The target is the tRNA threonylcarbamoyladenosine biosynthesis protein TsaE from unclassified Candidatus Eisenbacteria.

Target sequence: MRPLSRRPPPSRRAAAAPRSTASDAETRALGAGLGARLRAGDLIVLTGPLGAGKTCFVAGLAEGAGCGARVRSPSFTLINEYEGPMTFFHLDLYRLEGHDAEGLGLEERCEQGAMVAEWGEKLPAHVRADALTLTFTVASEHERTITAGADGGRGAELLAAWEAIAGAGARA

Starting minibinder sequence: PLPTFEVLALTASPDGRLFVHARRTDPDDGSEINIVVPFEDLAEDPEFANLLALAREVKRARQ

This is the structural model for those sequences.
């Protein structure tokens, strides 16, 4: 017998074992591995303090996704849109305020390409519901730890892709 | 040299904050990206000097 639709318990995420990196190069390499698996409609949320490697990781994502232009640290831009085999959106939401996200056309953009958001915890919950979330922590001067989680949907597929990346940081 | 820009749109949040949508051309390699910048932040970075001038013209034309 198949029960009628059930709501899952309030658990919000599946999680992978943490990955560690010892350099910007290792962080960038993890980004490139995941970037090669991005599809239009994917959303990656990056959270963690300034200097934790988020922009370095985005540079790797863009490289793996085949973007032609170099990723820049966007001190004052909210969205940088890069061309490639698919459109790649790099959001930096450090300066996002109030209801700014509603003026940015994010639902339309997410349909057009893959999106990565630094400080993406600031996105509305409905926008980030199917995201992969990567939490960066600073373990030491050169060491970063990245914890991954997803609540379902496309985020769960990205979590599986994250777990499948070979190489640096696979220390669980 | 400074980047060059084409203003694509001005949009507003529900709170009335304006956002400039622009195409940016890199001065070194000519590569193009599209960007979104809060209008009120344009003056904070000299890299946006050309964009600030264009965005002010577009804002005036809307009024």
């Amino acid at each position: 017998m198949r029960p009628l639709s059930r709501r899952p318990p309030p658990s919000r995420r599946a999680a992978a074992a943490p990955r560690s990196t010892a350099s910007d190069a290792e962080t960038r390499a993890l980004g490139a591995g995941l970037g090669a698996r991005l599809r239009a409609g994917d959303l990656i949320v990056l959270t963690g303090p300034l200097g934790a490697g988020k922009t370095c990781f985005v540079a790797g994502l863009a490289e793996g996704a085949g973007c032609g232009a170099r990723v820049r640290s966007p001190s004052f831009t909210l969205i940088n849109e890069y061309e490639g085999p698919m459109t790649f959106f790099h959001l930096d939401l450090y300066r996002l305020e109030g209801h700014d996200a509603e003026g940015l056309g994010l639902e339309e953009r997410c349909e057009q390409g893959a999106m990565v958001a630094e400080w993406g915890e600031k996105l509305p919950a409905h926008v980030r519901a199917d995201a992969l979330t990567l939490t960066f922590t600073v373990a030491s001067e050169h060491e970063r730890t990245i914890t991954a989680g997803a609540d379902g949907g496309r985020g769960a597929e990205l979590l599986a892709a994250w777990e499948a990346i070979a190489g640096a940081g696979a220390r669980a | 040299p400074l980047p060059t820009f084409e203003v694509l749109a001005l949009t507003a949040s529900p709170d009335g904050r304006l956002f400039v949508h622009a195409r940016r051309t890199d001065p070194d390699d000519g590569s193009e990206i599209n960007i979104v910048v809060p209008f009120e932040d344009l003056a904070e970075d000299p890299e946006f000097a050309n964009l600030l001038a264009l965005a002010r013209e577009v804002k005036r034309a809307r009024q």

All structures and binding outcomes below are computational predictions, and none has been measured.

The first variant has glycine in place of Asp15, phenylalanine in place of Arg17 and tyrosine in place of Phe48. In the starting binder, loop residue Asp15 hydrogen-bonds to the backbone of target His99, strand residue Arg17 forms salt bridges with target Glu97 and Asp100, and loop residue Phe48 rests on target Thr77. Taken together, the edits appear binding-neutral in the prediction, and the starting design remains the running best. Gly15 has no steady contact, Phe17 lies against Asp100, and Tyr48 hydrogen-bonds to the backbone of target Ser75. Gains and losses may cancel.

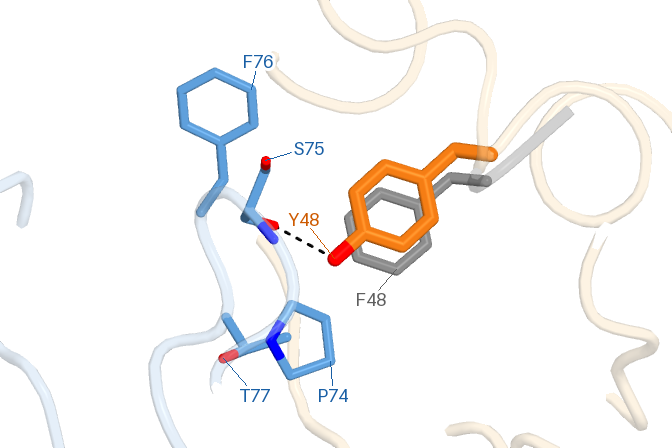
Tyrosine in place of Phe48 near target Pro74, Ser75, Phe76 and Thr77, with the old side chain gray, the new one orange and target residues blue. Only one of the repeated predictions is pictured each time, with dashes for its possible hydrogen bonds; the text follows the consensus of the predictions, so the two can differ.

Next comes phenylalanine in place of Pro38, a residue of the binder's third strand that touches target Leu78. The predicted verdict is stabilizing for binding, and this variant becomes the running best. Phe38 keeps the Leu78 contact and also reaches target Arg95, Leu96 and Asp100, while binder Ser13 gains a hydrogen bond to Asp100. The larger ring probably covers nonpolar surface that proline leaves exposed.

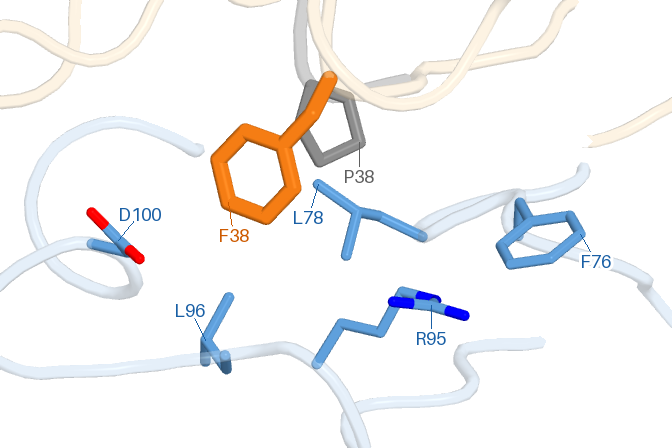
Phenylalanine in place of Pro38, with target Phe76, Leu78, Arg95, Leu96 and Asp100.

Another variant has tyrosine in place of Phe19, tryptophan in place of Phe38 and arginine in place of Asp41. Phe19, on the second strand, contacts target Leu78, Asp100, Gly103 and Leu104. Phe38 sits as just described, and Asp41, on the first helix, touches target Phe76 and pairs with Arg95. Carrying these edits, the binder forms a predicted interaction far weaker than that of the running best. Tyr19 hydrogen-bonds to the Asp100 backbone, Trp38 retains only Leu78 and Leu96, and Arg41 brings a positive charge up to Arg95. Trading a salt bridge for repulsion is a plausible cause, although no edit is isolated.

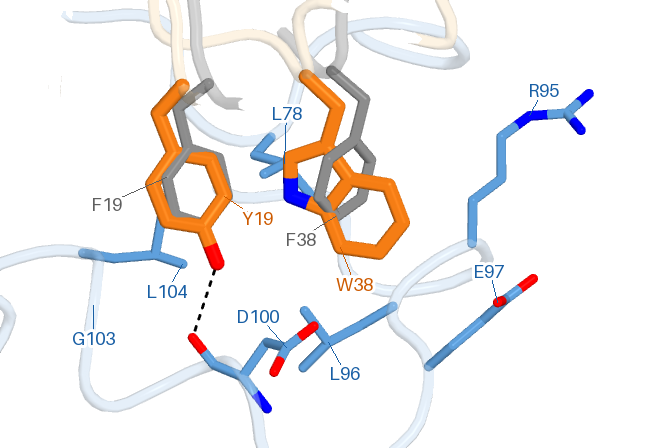
Tryptophan in place of Phe38 and tyrosine in place of Phe19, with target Leu78, Arg95, Leu96, Asp100, Gly103 and Leu104.

On the second strand, glutamate is tried in place of His21, which only grazes target Arg109. Taken on its own, the edit appears neutral for predicted binding and is not retained. Glu21 forms a salt bridge with Arg109 but also lies near target Glu81, so repulsion may offset the attraction.

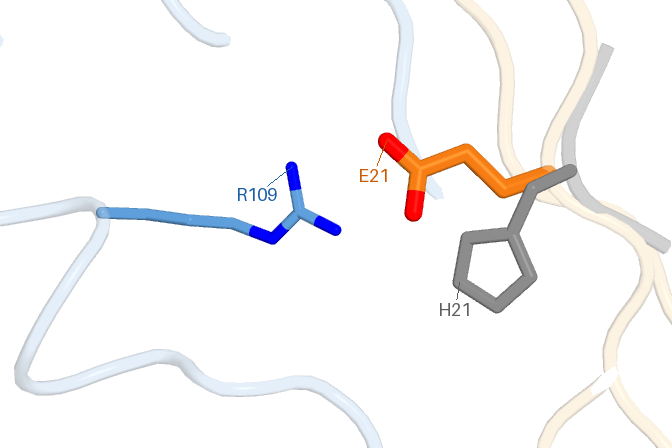
Glutamate in place of His21, with target Arg109.

Histidine in place of Phe48 changes the loop ring that rests on target Thr77. The computed verdict is neutral for binding, and Phe48 stays. His48 leans on target Phe76 instead, suggesting that this position accepts different rings and different neighbours.

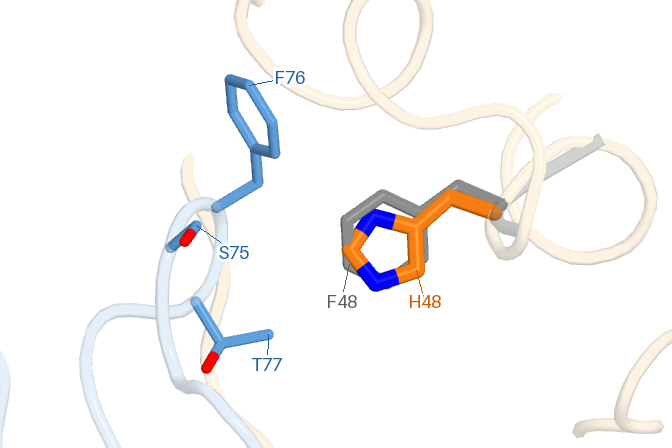
Histidine in place of Phe48, with target Ser75, Phe76 and Thr77.

The next edit is threonine in place of Ser31, a third-strand residue in faint contact with target Ala69. With it, the modelled interaction about matches that of the running best, which stands. Thr31 is just as peripheral, and binder Phe48 loses its Thr77 contact. The added methyl group seems to find little to bury.

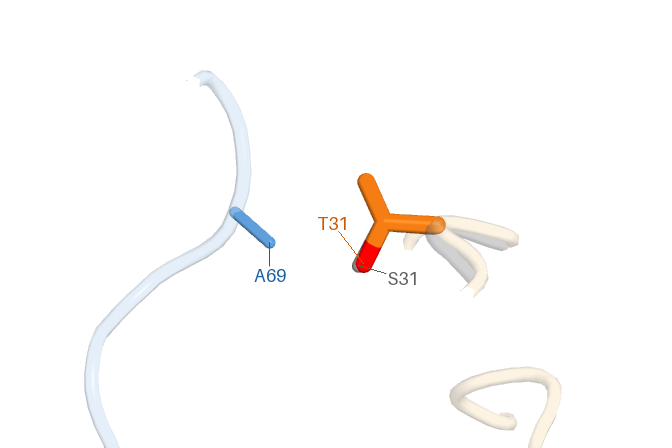
Threonine in place of Ser31, with target Ala69.

Phenylalanine in place of Arg24 removes a positive second-strand side chain that lies against the like-charged target Arg72. By itself, the edit appears binding-neutral in the model and is set aside. Phe24 contacts Arg72 and Pro74, but binder Ser13 loses its hydrogen bond to Asp100 and Arg17 its salt bridge with Glu97. Any local benefit may be spent on these losses.

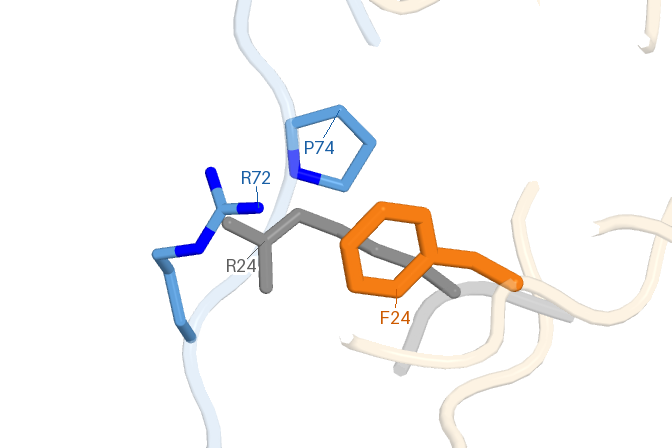
Phenylalanine in place of Arg24, with target Arg72 and Pro74.

Leucine in place of Ser31 puts a larger side chain where serine brushes target Ala69. The change is predicted to be neutral for binding, so serine stays. Leu31 makes fuller contact with Ala69, but as with threonine, this edge of the interface seems to contribute little.

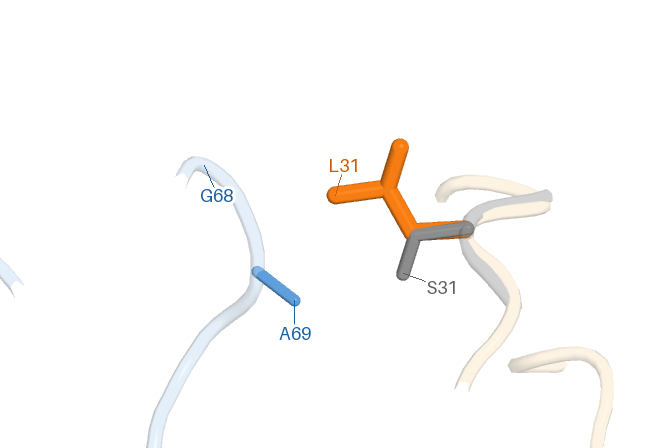
Leucine in place of Ser31, with target Gly68 and Ala69.

Aspartate in place of Glu47 shortens a loop side chain that forms a salt bridge with target Arg72. The resulting interaction is computed to be on a par with that of the running best, which is kept. Asp47 has no lasting target contact. The lost bridge is probably worth little, as is common for solvent-exposed charge pairs.

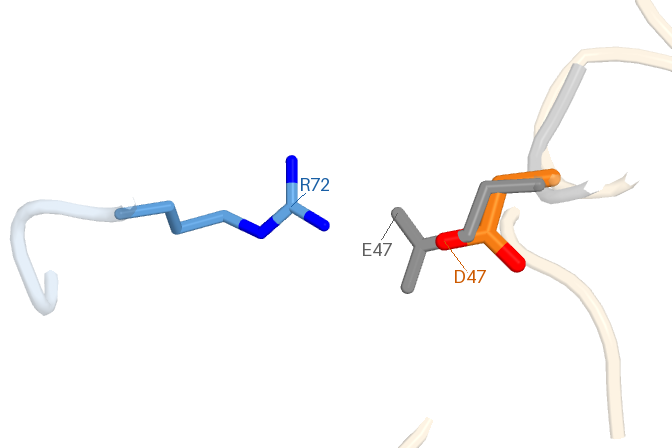
Aspartate in place of Glu47, with target Arg72.

The following variant has glycine in place of Pro14, isoleucine in place of Val37 and lysine in place of Glu44. Loop residue Pro14 rests on target His99 and Glu102, third-strand Val37 on Phe76 and Thr77, and helical Glu44 on Phe76. Together, the edits appear to favor binding in the prediction, and all are carried into a new running best. Gly14 makes backbone-to-backbone hydrogen bonds with His99 and Glu102. Ile37 and Lys44 both contact Phe76, with the lysine close to the like-charged Arg95. Glycine offers flexibility and an amide hydrogen that proline lacks, which could explain the gain, but the edits cannot be credited separately.

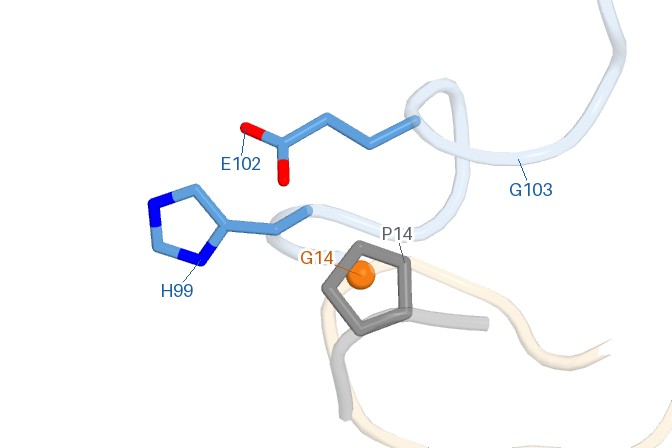
Glycine in place of Pro14, with target His99, Glu102 and Gly103.

Alanine in place of Ser13 removes the first-strand hydroxyl that hydrogen-bonds to target Asp100. The predicted verdict is destabilizing for binding, and Ser13 is retained. Ala13 still touches Asp100, but that bond disappears, as do the bonds from binder Gly14 and Asp15 to the backbone around His99 and Glu102. The serine likely holds the adjoining loop in position.

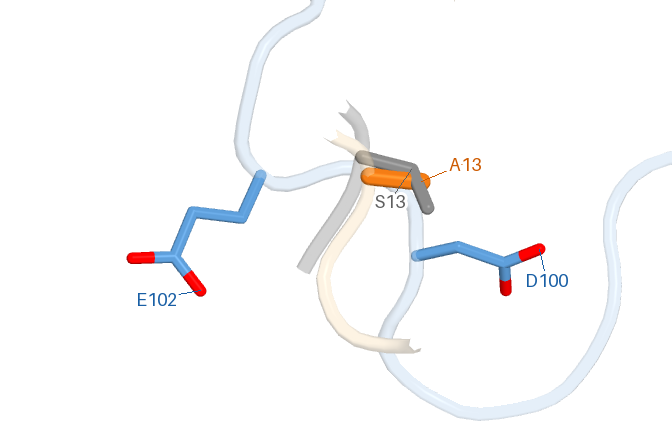
Alanine in place of Ser13, with target Asp100 and Glu102.

Leucine is then tried in place of Ile33, which lies on the third strand against target Asn80 and Tyr82. This binder's modelled interaction is weaker than that of the running best, so isoleucine stays. Leu33 keeps those neighbours and adds Glu81, so local contacts do not explain the drop. Farther away, binder Ser13 loses Asp100 and Gly14 loses its bond to His99, while other backbone bonds form. Replacing a strand-favoring, beta-branched residue may shift how the binder sits.

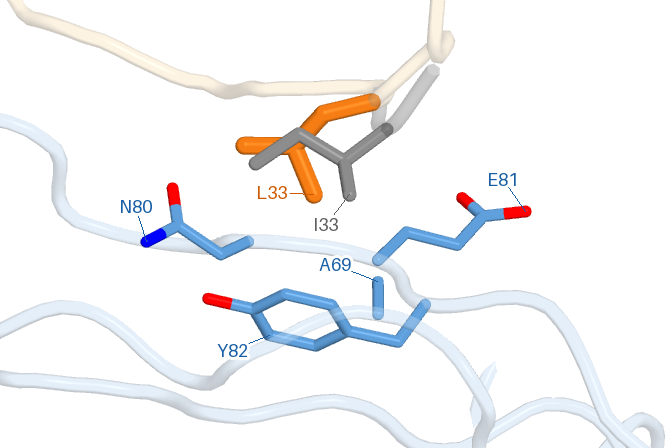
Leucine in place of Ile33, with target Ala69, Asn80, Glu81 and Tyr82.

Methionine in place of Lys44 removes the charge from a helix position that touches target Phe76 and approaches Arg95. Taken alone, the edit appears neutral for computed binding, and Lys44 remains. Met44 preserves the Phe76 contact without the repulsion, suggesting that a positive charge here is neither needed nor costly.

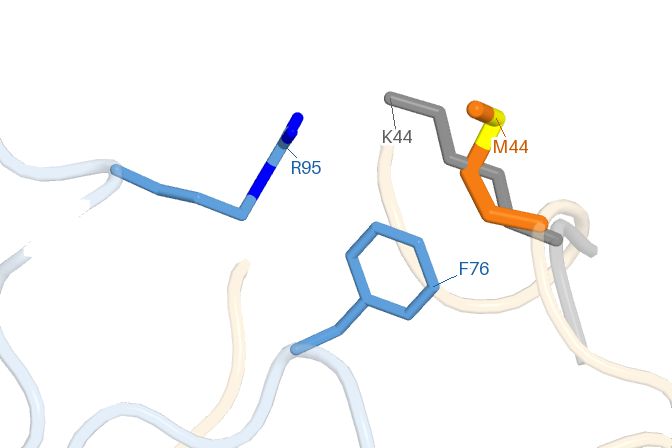
Methionine in place of Lys44, with target Phe76 and Arg95.

Asparagine in place of Asp41 keeps the size but drops the charge of the helix residue that touches target Phe76 and pairs with Arg95. The predicted verdict is strongly destabilizing for binding, and Asp41 is kept. The variant cannot be placed reliably on the target, so its contacts are unknown. The negative charge is probably an anchor, which also fits the large predicted loss in the variant containing Arg41.

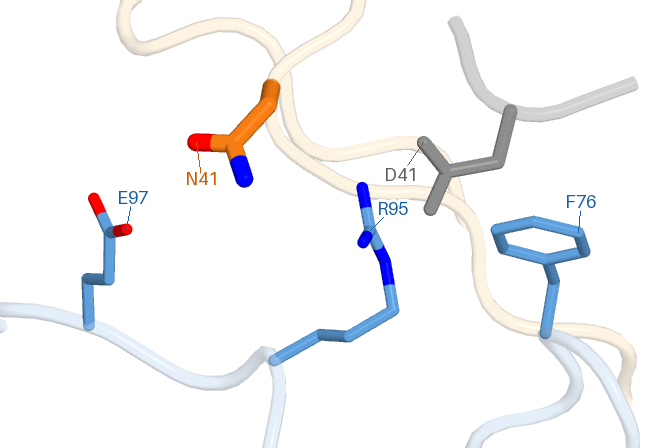
Asparagine in place of Asp41, overlaid on the running best's pose, with target Phe76, Arg95 and Glu97.

A further variant has proline in place of Gly14, arginine in place of Asp15 and arginine in place of Phe38. Gly14 bonds to the backbone of target His99 and Glu102, Asp15 hydrogen-bonds to His99, and Phe38 now rests on Leu78 and Asp100. Carrying these edits, the binder is expected to interact more weakly than the running best, which stands. Pro14 and Arg15 only skim Glu102 and Asp100, respectively. Arg38 touches Leu78 and bonds to the Arg95 backbone, while binder Asp41 loses its salt bridge. Either the loosened loop or the lost charge pair could be responsible.

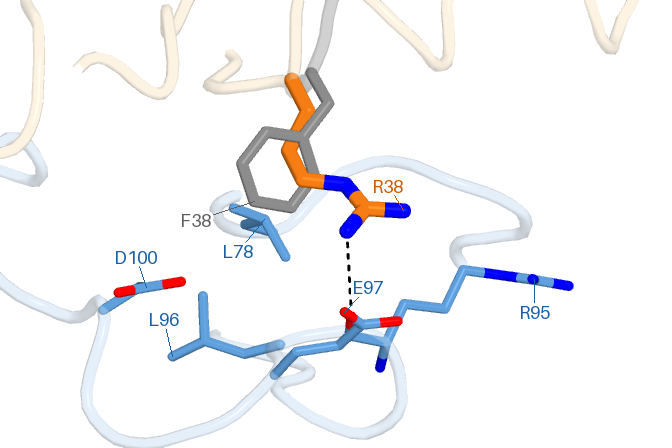
Arginine in place of Phe38, with target Leu78, Arg95, Leu96, Glu97 and Asp100.

Leucine in place of Ile37 is combined with arginine in place of Phe38 and methionine in place of Asp45. Ile37 contacts target Phe76, Phe38 contacts Leu78 and Asp100, and loop residue Asp45 touches Phe76 and hydrogen-bonds to Ser75. Together, the edits appear to disfavor binding in the prediction and are discarded. Leu37 makes only glancing contacts, and Met45 keeps Phe76 but loses Ser75. Arg38 leaves Leu78 and forms salt bridges with Glu97 and Asp100, while binder Ser13 loses Asp100. The new charge pairs apparently do not make up for the lost packing and hydrogen bonds, though no single edit can be blamed.

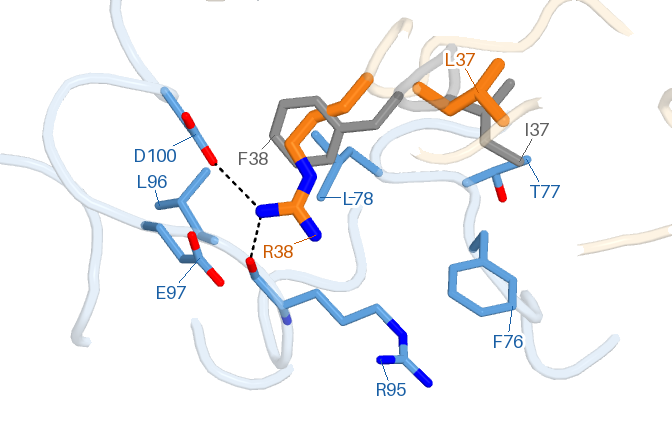
Arginine in place of Phe38 and leucine in place of Ile37, with target Phe76, Thr77, Leu78, Arg95, Glu97 and Asp100.

The best design overall carries Gly14, Ile37, Phe38 and Lys44. Its modelled interface is confident, and its predicted binding is far better than that of the starting design.

Final sequence: PLPTFEVLALTASGDGRLFVHARRTDPDDGSEINIVIFFEDLAKDPEFANLLALAREVKRARQ

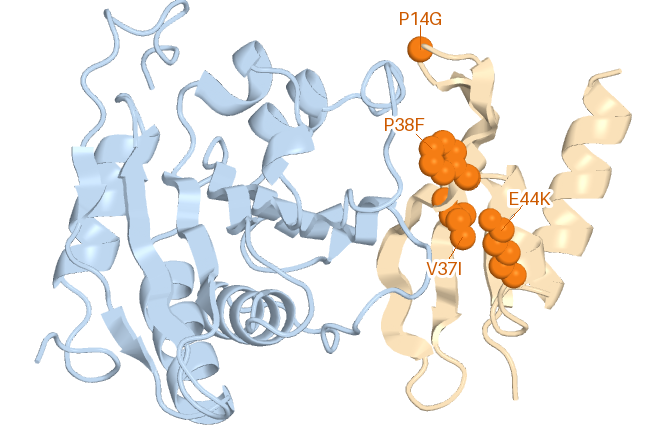
The final complex, with the target pale blue, the binder pale orange and side chains that differ from the start as orange spheres.

The predictions favor a binder whose third strand pairs with the target's strand, through backbone bonds from binder Asn34 to target Glu81 and from Val36 to Leu78 and Ile79. Around this pairing, they favor isoleucine at binder position 33, phenylalanine at 38 against target Leu78, a negative side chain at 41 facing target Arg95, and a serine hydroxyl at 13 for target Asp100. Binder Phe19 also covers Leu78, and Gly14 bonds to the target loop at His99 and Glu102, although neither is tested alone. Binder positions 21, 24, 31, 44, 47 and 48 tolerate the single edits tried. The predictions argue against removing the charge at 41, removing the hydroxyl at 13 or putting leucine at 33, and, less certainly because other edits accompany them, against arginine or tryptophan at 38.